Scientist: The target is a carrier domain-containing protein from Actinomycetes, possibly just one domain of it, and the binder is a nanobody.

Target sequence: MSAPVASAAAVTVADRVRVALRLQFGALVDPVGADDLLSDALGDRYDSLAALECVCRIESTFGIEVDFVEHDIRHHFSTLRLIAEFVAERLEDLAVLGGATDS

Starting nanobody: QVQLVESGGGLVQAGGSLRLSCAASGSLDGLLGMGWYRQAPGKQRELVAVIFITGSLFYADSVEGRSTISSDNAKNTVYLQLSSLKPEDTAVYYCNAAIGHPSNPFDFRRYWGQGTQVTVSS

In silico complex, binder last:
Amino acid sequence: MSAPVASAAAVTVADRVRVALRLQFGALVDPVGADDLLSDALGDRYDSLAALECVCRIESTFGIEVDFVEHDIRHHFSTLRLIAEFVAERLEDLAVLGGATDS
Amino acid sequence: QVQLVESGGGLVQAGGSLRLSCAASGSLDGLLGMGWYRQAPGKQRELVAVIFITGSLFYADSVEGRSTISSDNAKNTVYLQLSSLKPEDTAVYYCNAAIGHPSNPFDFRRYWGQGTQVTVSS
């Protein structure tokens, strides 16, 4: 999927993901591009405790549970774009189970 | 290897309070945090509150102001105090622990308890 021509739902999710990470990491997230590796961009700030907090913020923000057994979370949480895509897919799955959806 | 046992659930009237407890045992080397999730019938399990090993706290918006998470490190026990309870708080509440290596993002495992039922009547 090419950047910025994603669906309206995915674009909205991407904005909310960036806001969520900014709450955790502050202004350090502002220069981070959507395809930049978070581990490179944040360096020592992106340790195991920070990763757990990031998962918790994403779960709370979007009302989902991140399942490390079912999904390769190390991959899905490696960039802002991949987080947004993972979340959008989870929300689409929940909407299909609960009714009509657009994706 | 890690065991989590919840207690303190039950039936309570709306507006009431409950204190949930989660006792952890086994190998806790590498503990990153402990917390509470809940699952109402027909819904996804959702985060309620987490206390990180640093002492930092995280609360879901739905319970902020109505819940307090705390720990007793001498007993390896985490508590969730719920107050001003509403019927929509009815759920099975699960204790969770995250254990892993401090420097390897996402190289941690989550352990879950069996859950304790909280039922809030109107």
């Amino acid at each position: 999927m090419s950047a910025p021509v994603a669906s309206a739902a995915a674009v909205t999710v991407a904005d909310r993901v960036r806001v969520a990470l900014r709450l955790q990491f502050g202004a350090l997230v502002d220069p981070v591009g959507a395809d930049d590796l978070l581990s490179d961009a944040l360096g020592d700030r992106y340790d195991s405790l920070a990763a757990l907090e990031c998962v918790c913020r994403i779960e709370s923000t979007f009302g989902i549970e991140v399942d490390f057994v079912e999904h390769d979370i190390r991959h899905h949480f490696s960039t802002l774009r991949l987080i947004a895509e993972f979340v959008a897919e989870r929300l689409e799955d929940l909407a299909v189970l609960g009714g009509a959806t657009d994706s | 290897q890690v065991q989590l046992v919840e207690s303190g659930g039950g039936l309570v009237q709306a507006g009431g309070s409950l204190r949930l407890s989660c006792a952890a045992s086994g190998s806790l080397d590498g503990l990153l945090g402990m917390g509470w999730y809940r699952q109402a019938p027909g819904k996804q399990r959702e985060l309620v509150a987490v206390i990180f090993i640093t002492g930092s706290l995280f609360y879901a918006d739905s319970v902020e102001g109505r819940s307090t998470i705390s720990s007793d490190n001498a007993k390896n026990t985490v508590y969730l105090q719920l107050s001003s309870l509403k019927p929509e708080d009815t759920a099975v509440y699960y204790c969770n622990a995250a254990i892993g290596h401090p420097s390897n993002p996402f190289d941690f495992r989550r352990y879950w308890g069996q859950g304790t039922q909280v039922t809030v009547s109107s």

Where do they meet?

Colleague: Mostly along a helical stretch of the target from Ser48 to Ser60, with nearby loop residues such as Tyr46, Glu65 and Phe68. Numbering is sequential along each chain, not an antibody scheme. Every structure and binding outcome here is computed rather than measured.

Scientist: What does F108T, in the binder's CDR3, do?

Colleague: It is predicted to weaken binding. Phe108 rests against the target's Ala51, Leu52 and Phe68, whereas threonine reaches only Phe68. The binder's Pro105 picks up a contact with target Ser48, but that apparently cannot replace the lost hydrophobic packing. The starting design remains the current lead.

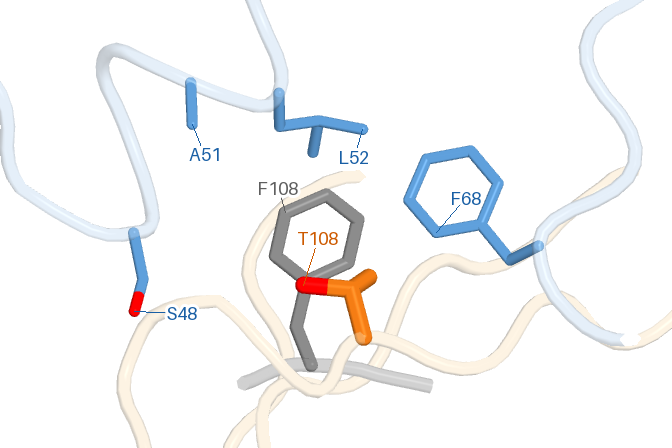
F108T beside target Ser48, Ala51, Leu52 and Phe68, with the old side chain gray, the new one orange and target residues blue. Throughout, dashed lines are the polar contacts of just the one model drawn; the text counts only contacts that most of the models share.

Scientist: What about F58K, in CDR2?

Colleague: That variant is predicted to bind worse. Phe58 lies against target Cys56, Arg57 and Ser60. Lysine loses Cys56 and puts a positive charge near Arg57, so repulsion is a likely cause. Elsewhere, contact with target Leu49 shifts from the binder's Thr54 to its Leu32.

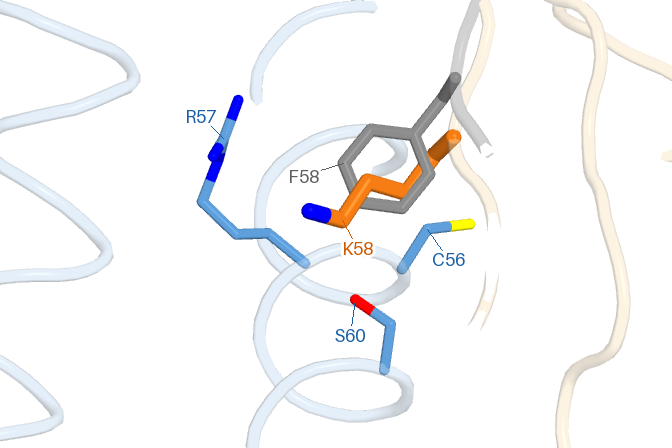
F58K with target Cys56, Arg57 and Ser60.

Scientist: And F52H, in the same loop?

Colleague: The mutation is predicted to diminish binding. Phe52 covers target Leu49, Leu52 and Glu53, and histidine gives up Leu49. A smaller, more polar ring is probably a poorer partner for these leucines.

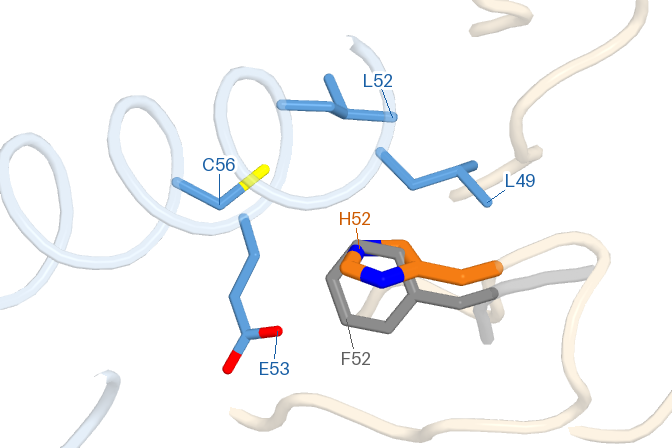
F52H with target Leu49, Leu52, Glu53 and Cys56.

Scientist: How does R110N, in CDR3, fare?

Colleague: Binding is predicted to weaken. Arg110 forms a salt bridge with target Glu59 and a hydrogen bond to the backbone of Val66. Asparagine, shorter and uncharged, makes neither and simply sits against Phe68. The position seems to need arginine's reach and charge.

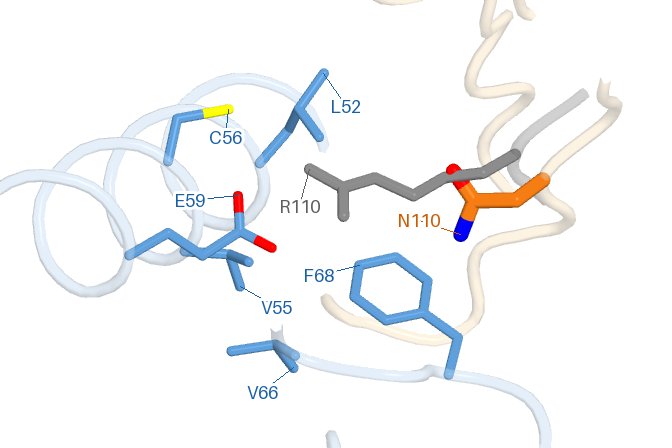
R110N with target Leu52, Val55, Cys56, Glu59, Val66 and Phe68.

Scientist: What happens with F106M, also in CDR3?

Colleague: Predicted binding is about the same. Phe106 nestles among target Tyr46, Ala51, Val55, Phe68, Ile73, Arg74 and Phe77. Methionine keeps Tyr46, Ala51 and Arg74 and adds Ser48, but loses the rest. A flexible hydrophobic chain may be enough here, though the contacts don't explain why the loss costs so little. The mutation is not kept.

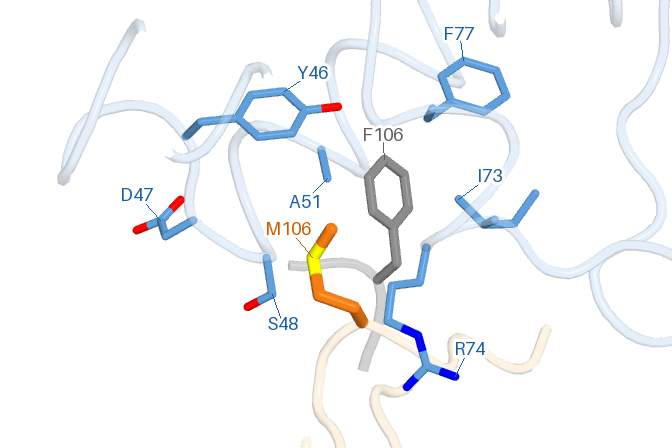
F106M with target Tyr46, Asp47, Ser48, Ala51, Ile73, Arg74 and Phe77.

Scientist: Back in CDR2, what does F58N do?

Colleague: It leaves predicted binding roughly unchanged. Asparagine replaces the ring's packing with hydrogen bonds to target Ser60 and the backbone of Cys56, perhaps an even trade, and it carries no charge to repel Arg57. Target Leu49 again swaps the binder's Thr54 for Leu32, and binder Leu47 meets target Glu59. The starting design is still the current lead.

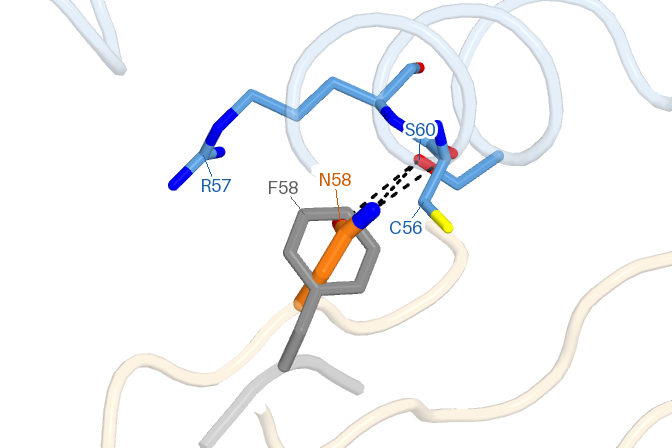
F58N with target Cys56, Arg57 and Ser60.

Scientist: And F108S, in CDR3?

Colleague: This variant is predicted to bind far worse. Like threonine, serine holds on to target Phe68 but loses Ala51 and Leu52, while binder Pro105 gains target Ser48. The contacts don't distinguish the two mutations, but serine lacks threonine's methyl group and plausibly leaves the hydrophobic patch even less covered.

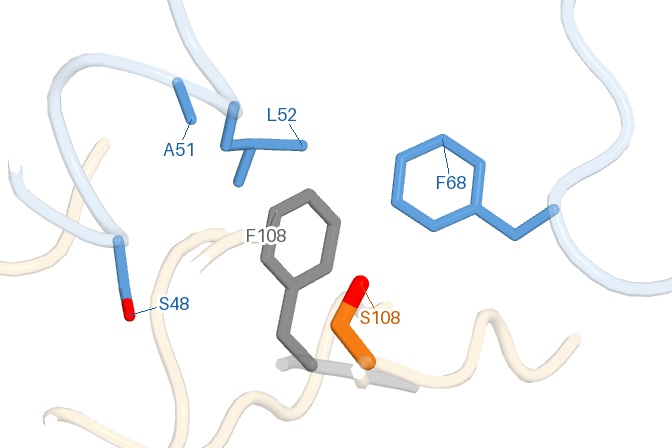
F108S with target Ser48, Ala51, Leu52 and Phe68.

Scientist: What comes of F58L?

Colleague: It is predicted to strengthen binding, and the variant becomes the current lead. Leucine keeps target Cys56 and Arg57 while letting go of Ser60. A compact, uncharged hydrophobic side chain may fit this part of the helix better than the ring. Binder Leu32 also gains target Leu49, but it does so with lysine and asparagine too, so that alone is an unlikely explanation.

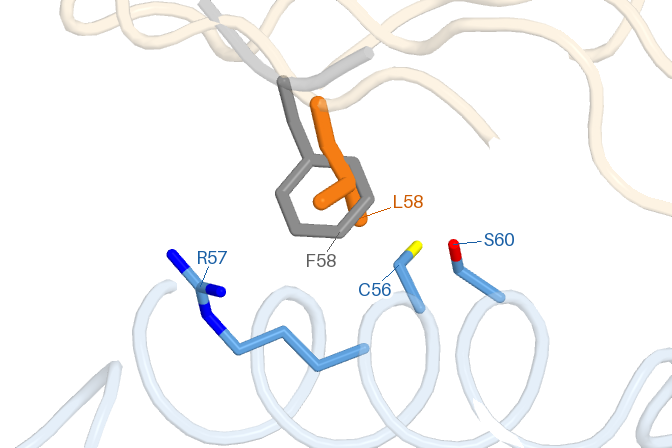
F58L with target Cys56, Arg57 and Ser60.

Scientist: With Leu58 in place, what about S103D in CDR3?

Colleague: No real change in binding is predicted. Neither serine nor aspartate makes a lasting contact with the target, so the new charge presumably has little to act on. Binder Leu47 gains target Ser60, to no evident effect, and the current lead keeps Ser103.

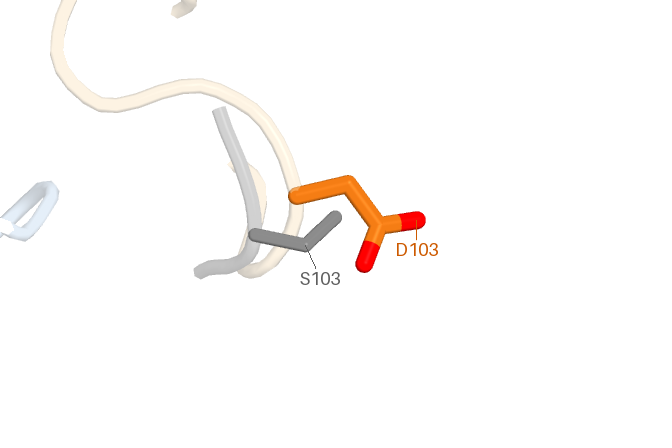
S103D, with no target residue close enough to be drawn.

Scientist: How about T54D, in CDR2?

Colleague: That is predicted to boost binding, so it joins F58L in the current lead. Threonine and aspartate both lie against target Leu49, hardly an obvious partner for a charged group. Binder Leu47 gains target Ser60, but the same happens with S103D without benefit. The contacts leave this improvement unexplained.

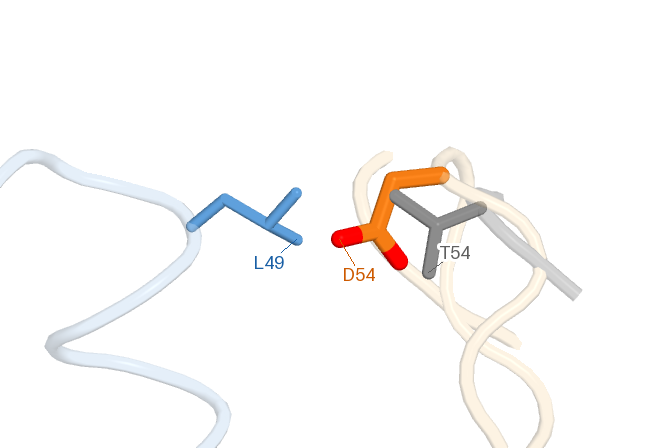
T54D with target Leu49.

Scientist: And D54I, at that same position?

Colleague: Isoleucine is predicted to bind worse than the current lead, so Asp54 stays. It still touches target Leu49, and although that looks like a good hydrophobic match, it evidently isn't enough. Threonine and isoleucine both branch close to the backbone, which might suit this loop less well than aspartate, but that is conjecture.

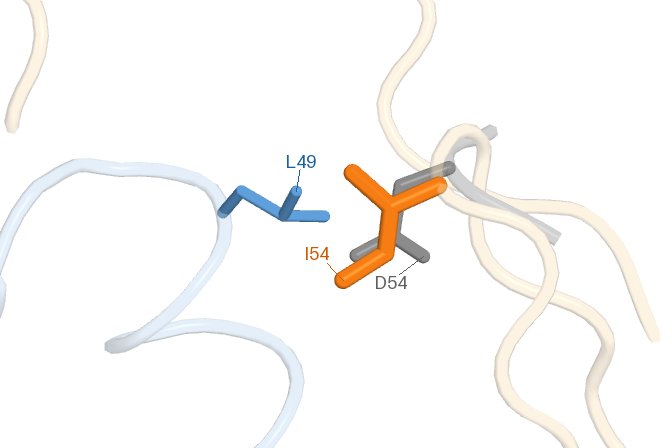
D54I with target Leu49.

Scientist: What does R109H do in CDR3?

Colleague: Predicted binding holds about level. Arginine and histidine each only graze target Phe68. Unlike its neighbor Arg110, the binder's Arg109 has no salt bridge with the target to lose, which probably explains the tolerance. The current lead is unchanged.

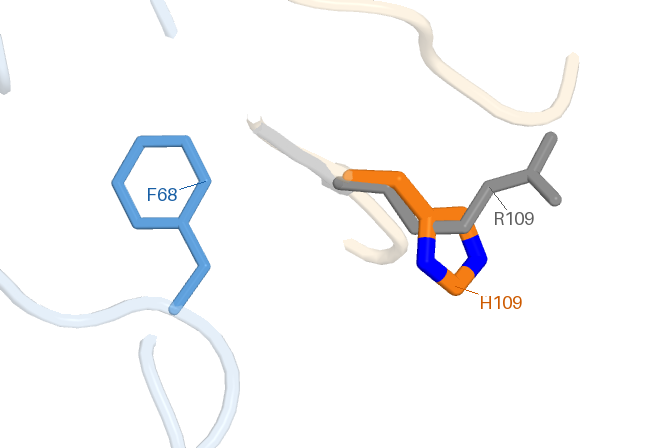
R109H with target Phe68.

Scientist: And S56A, in the binder's CDR2?

Colleague: The variant is predicted to bind about as well as the current lead and is not adopted. Both side chains just brush target Glu53, suggesting that the serine hydroxyl contributes little.

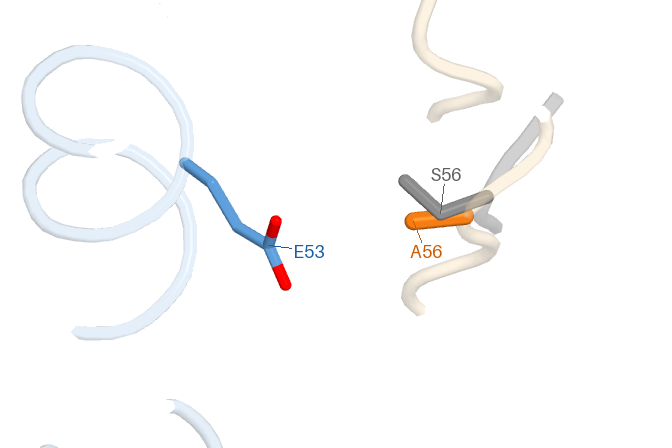
S56A with target Glu53.

Scientist: What does F52H do now that Leu58 and Asp54 are present?

Colleague: It is again predicted to weaken binding. Here Phe52 contacts target Leu49, Leu52, Glu53 and Cys56, and histidine keeps all but Cys56. The lost contact differs between the two backgrounds, so the common cause is probably poorer nonpolar coverage of the helix overall. Phe52 stays.

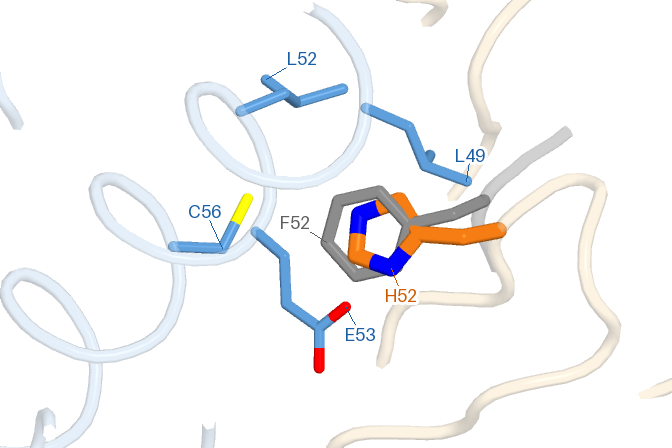
F52H with target Leu49, Leu52, Glu53 and Cys56.

Scientist: How does Y59I, in CDR2, turn out?

Colleague: It makes little difference to predicted binding. Tyr59 has only a glancing contact with target Ser60, and isoleucine has no consistent contact, so there seems to be little at stake. The current lead retains tyrosine.

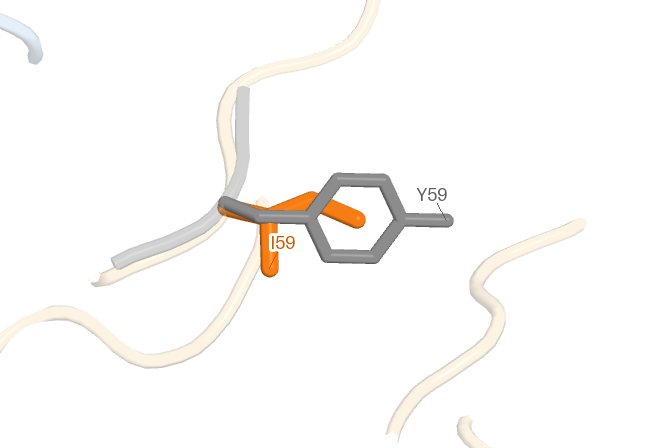
Y59I, with no target residue close enough to be drawn.

Scientist: What about G100E, in CDR3?

Colleague: Binding is predicted to strengthen, and this variant takes over as the current lead. Gly100 has no stable contact with the target, whereas glutamate forms a hydrogen bond to target Ser48. Its length and its carboxylate, a good hydrogen bond acceptor, likely turn an idle position into a useful one.

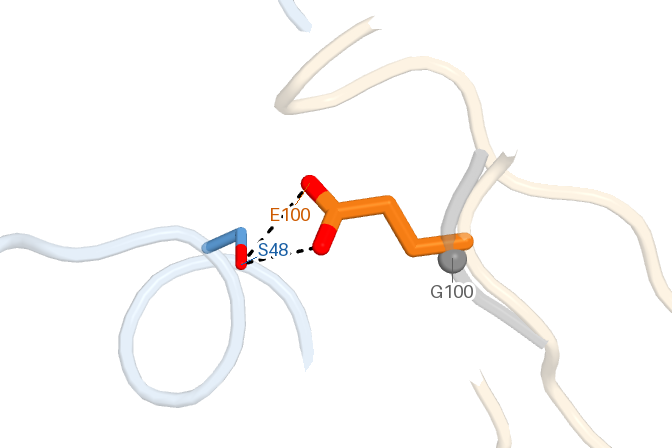
G100E with target Ser48.

Scientist: Which design is best overall?

Colleague: The one carrying T54D/F58L/G100E. It is predicted to bind far better than the starting nanobody, and its modelled interface is a confident one.

Final sequence: QVQLVESGGGLVQAGGSLRLSCAASGSLDGLLGMGWYRQAPGKQRELVAVIFIDGSLLYADSVEGRSTISSDNAKNTVYLQLSSLKPEDTAVYYCNAAIEHPSNPFDFRRYWGQGTQVTVSS

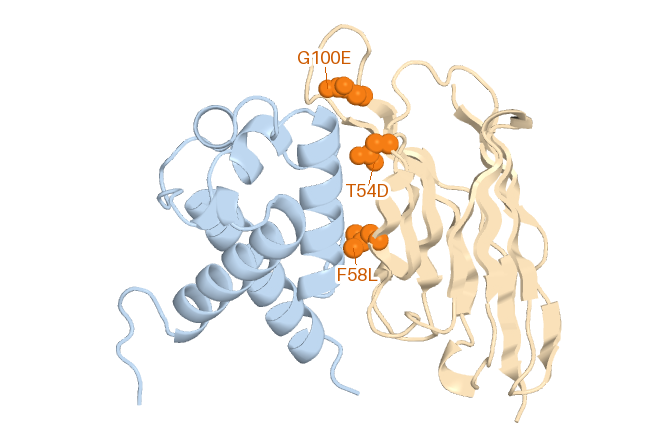
The whole final complex, with the target pale blue, the binder pale orange and the side chains that differ from the start as orange spheres.

Scientist: So what does this target want from a binder?

Colleague: The predictions favor hydrophobic cover for the helical face, with polar anchors around it. The binder's Phe52 spans target Leu49, Leu52, Glu53 and Cys56, while its Phe108 covers Ala51, Leu52 and Phe68. Position 106 accepts phenylalanine or methionine, and leucine is the best residue tried at 58.

For anchors, they favor binder Arg110 reaching target Glu59 and the Val66 backbone, and binder Glu100 reaching target Ser48. Aspartate is preferred at 54 for reasons that remain unclear, especially as it ends up near the like charge of target Glu53. The framework also makes contacts, with Tyr37 hydrogen-bonding to target Glu59 and Arg45 pairing with target Glu65, though no variant tests them.

The predictions argue against small polar residues at binder position 108, histidine at 52, asparagine at 110, isoleucine at 54, and a positive charge at 58 beside target Arg57. Binder positions 56, 59, 103 and 109 hardly engage the target, and the mutations tried there leave predicted binding about where it is.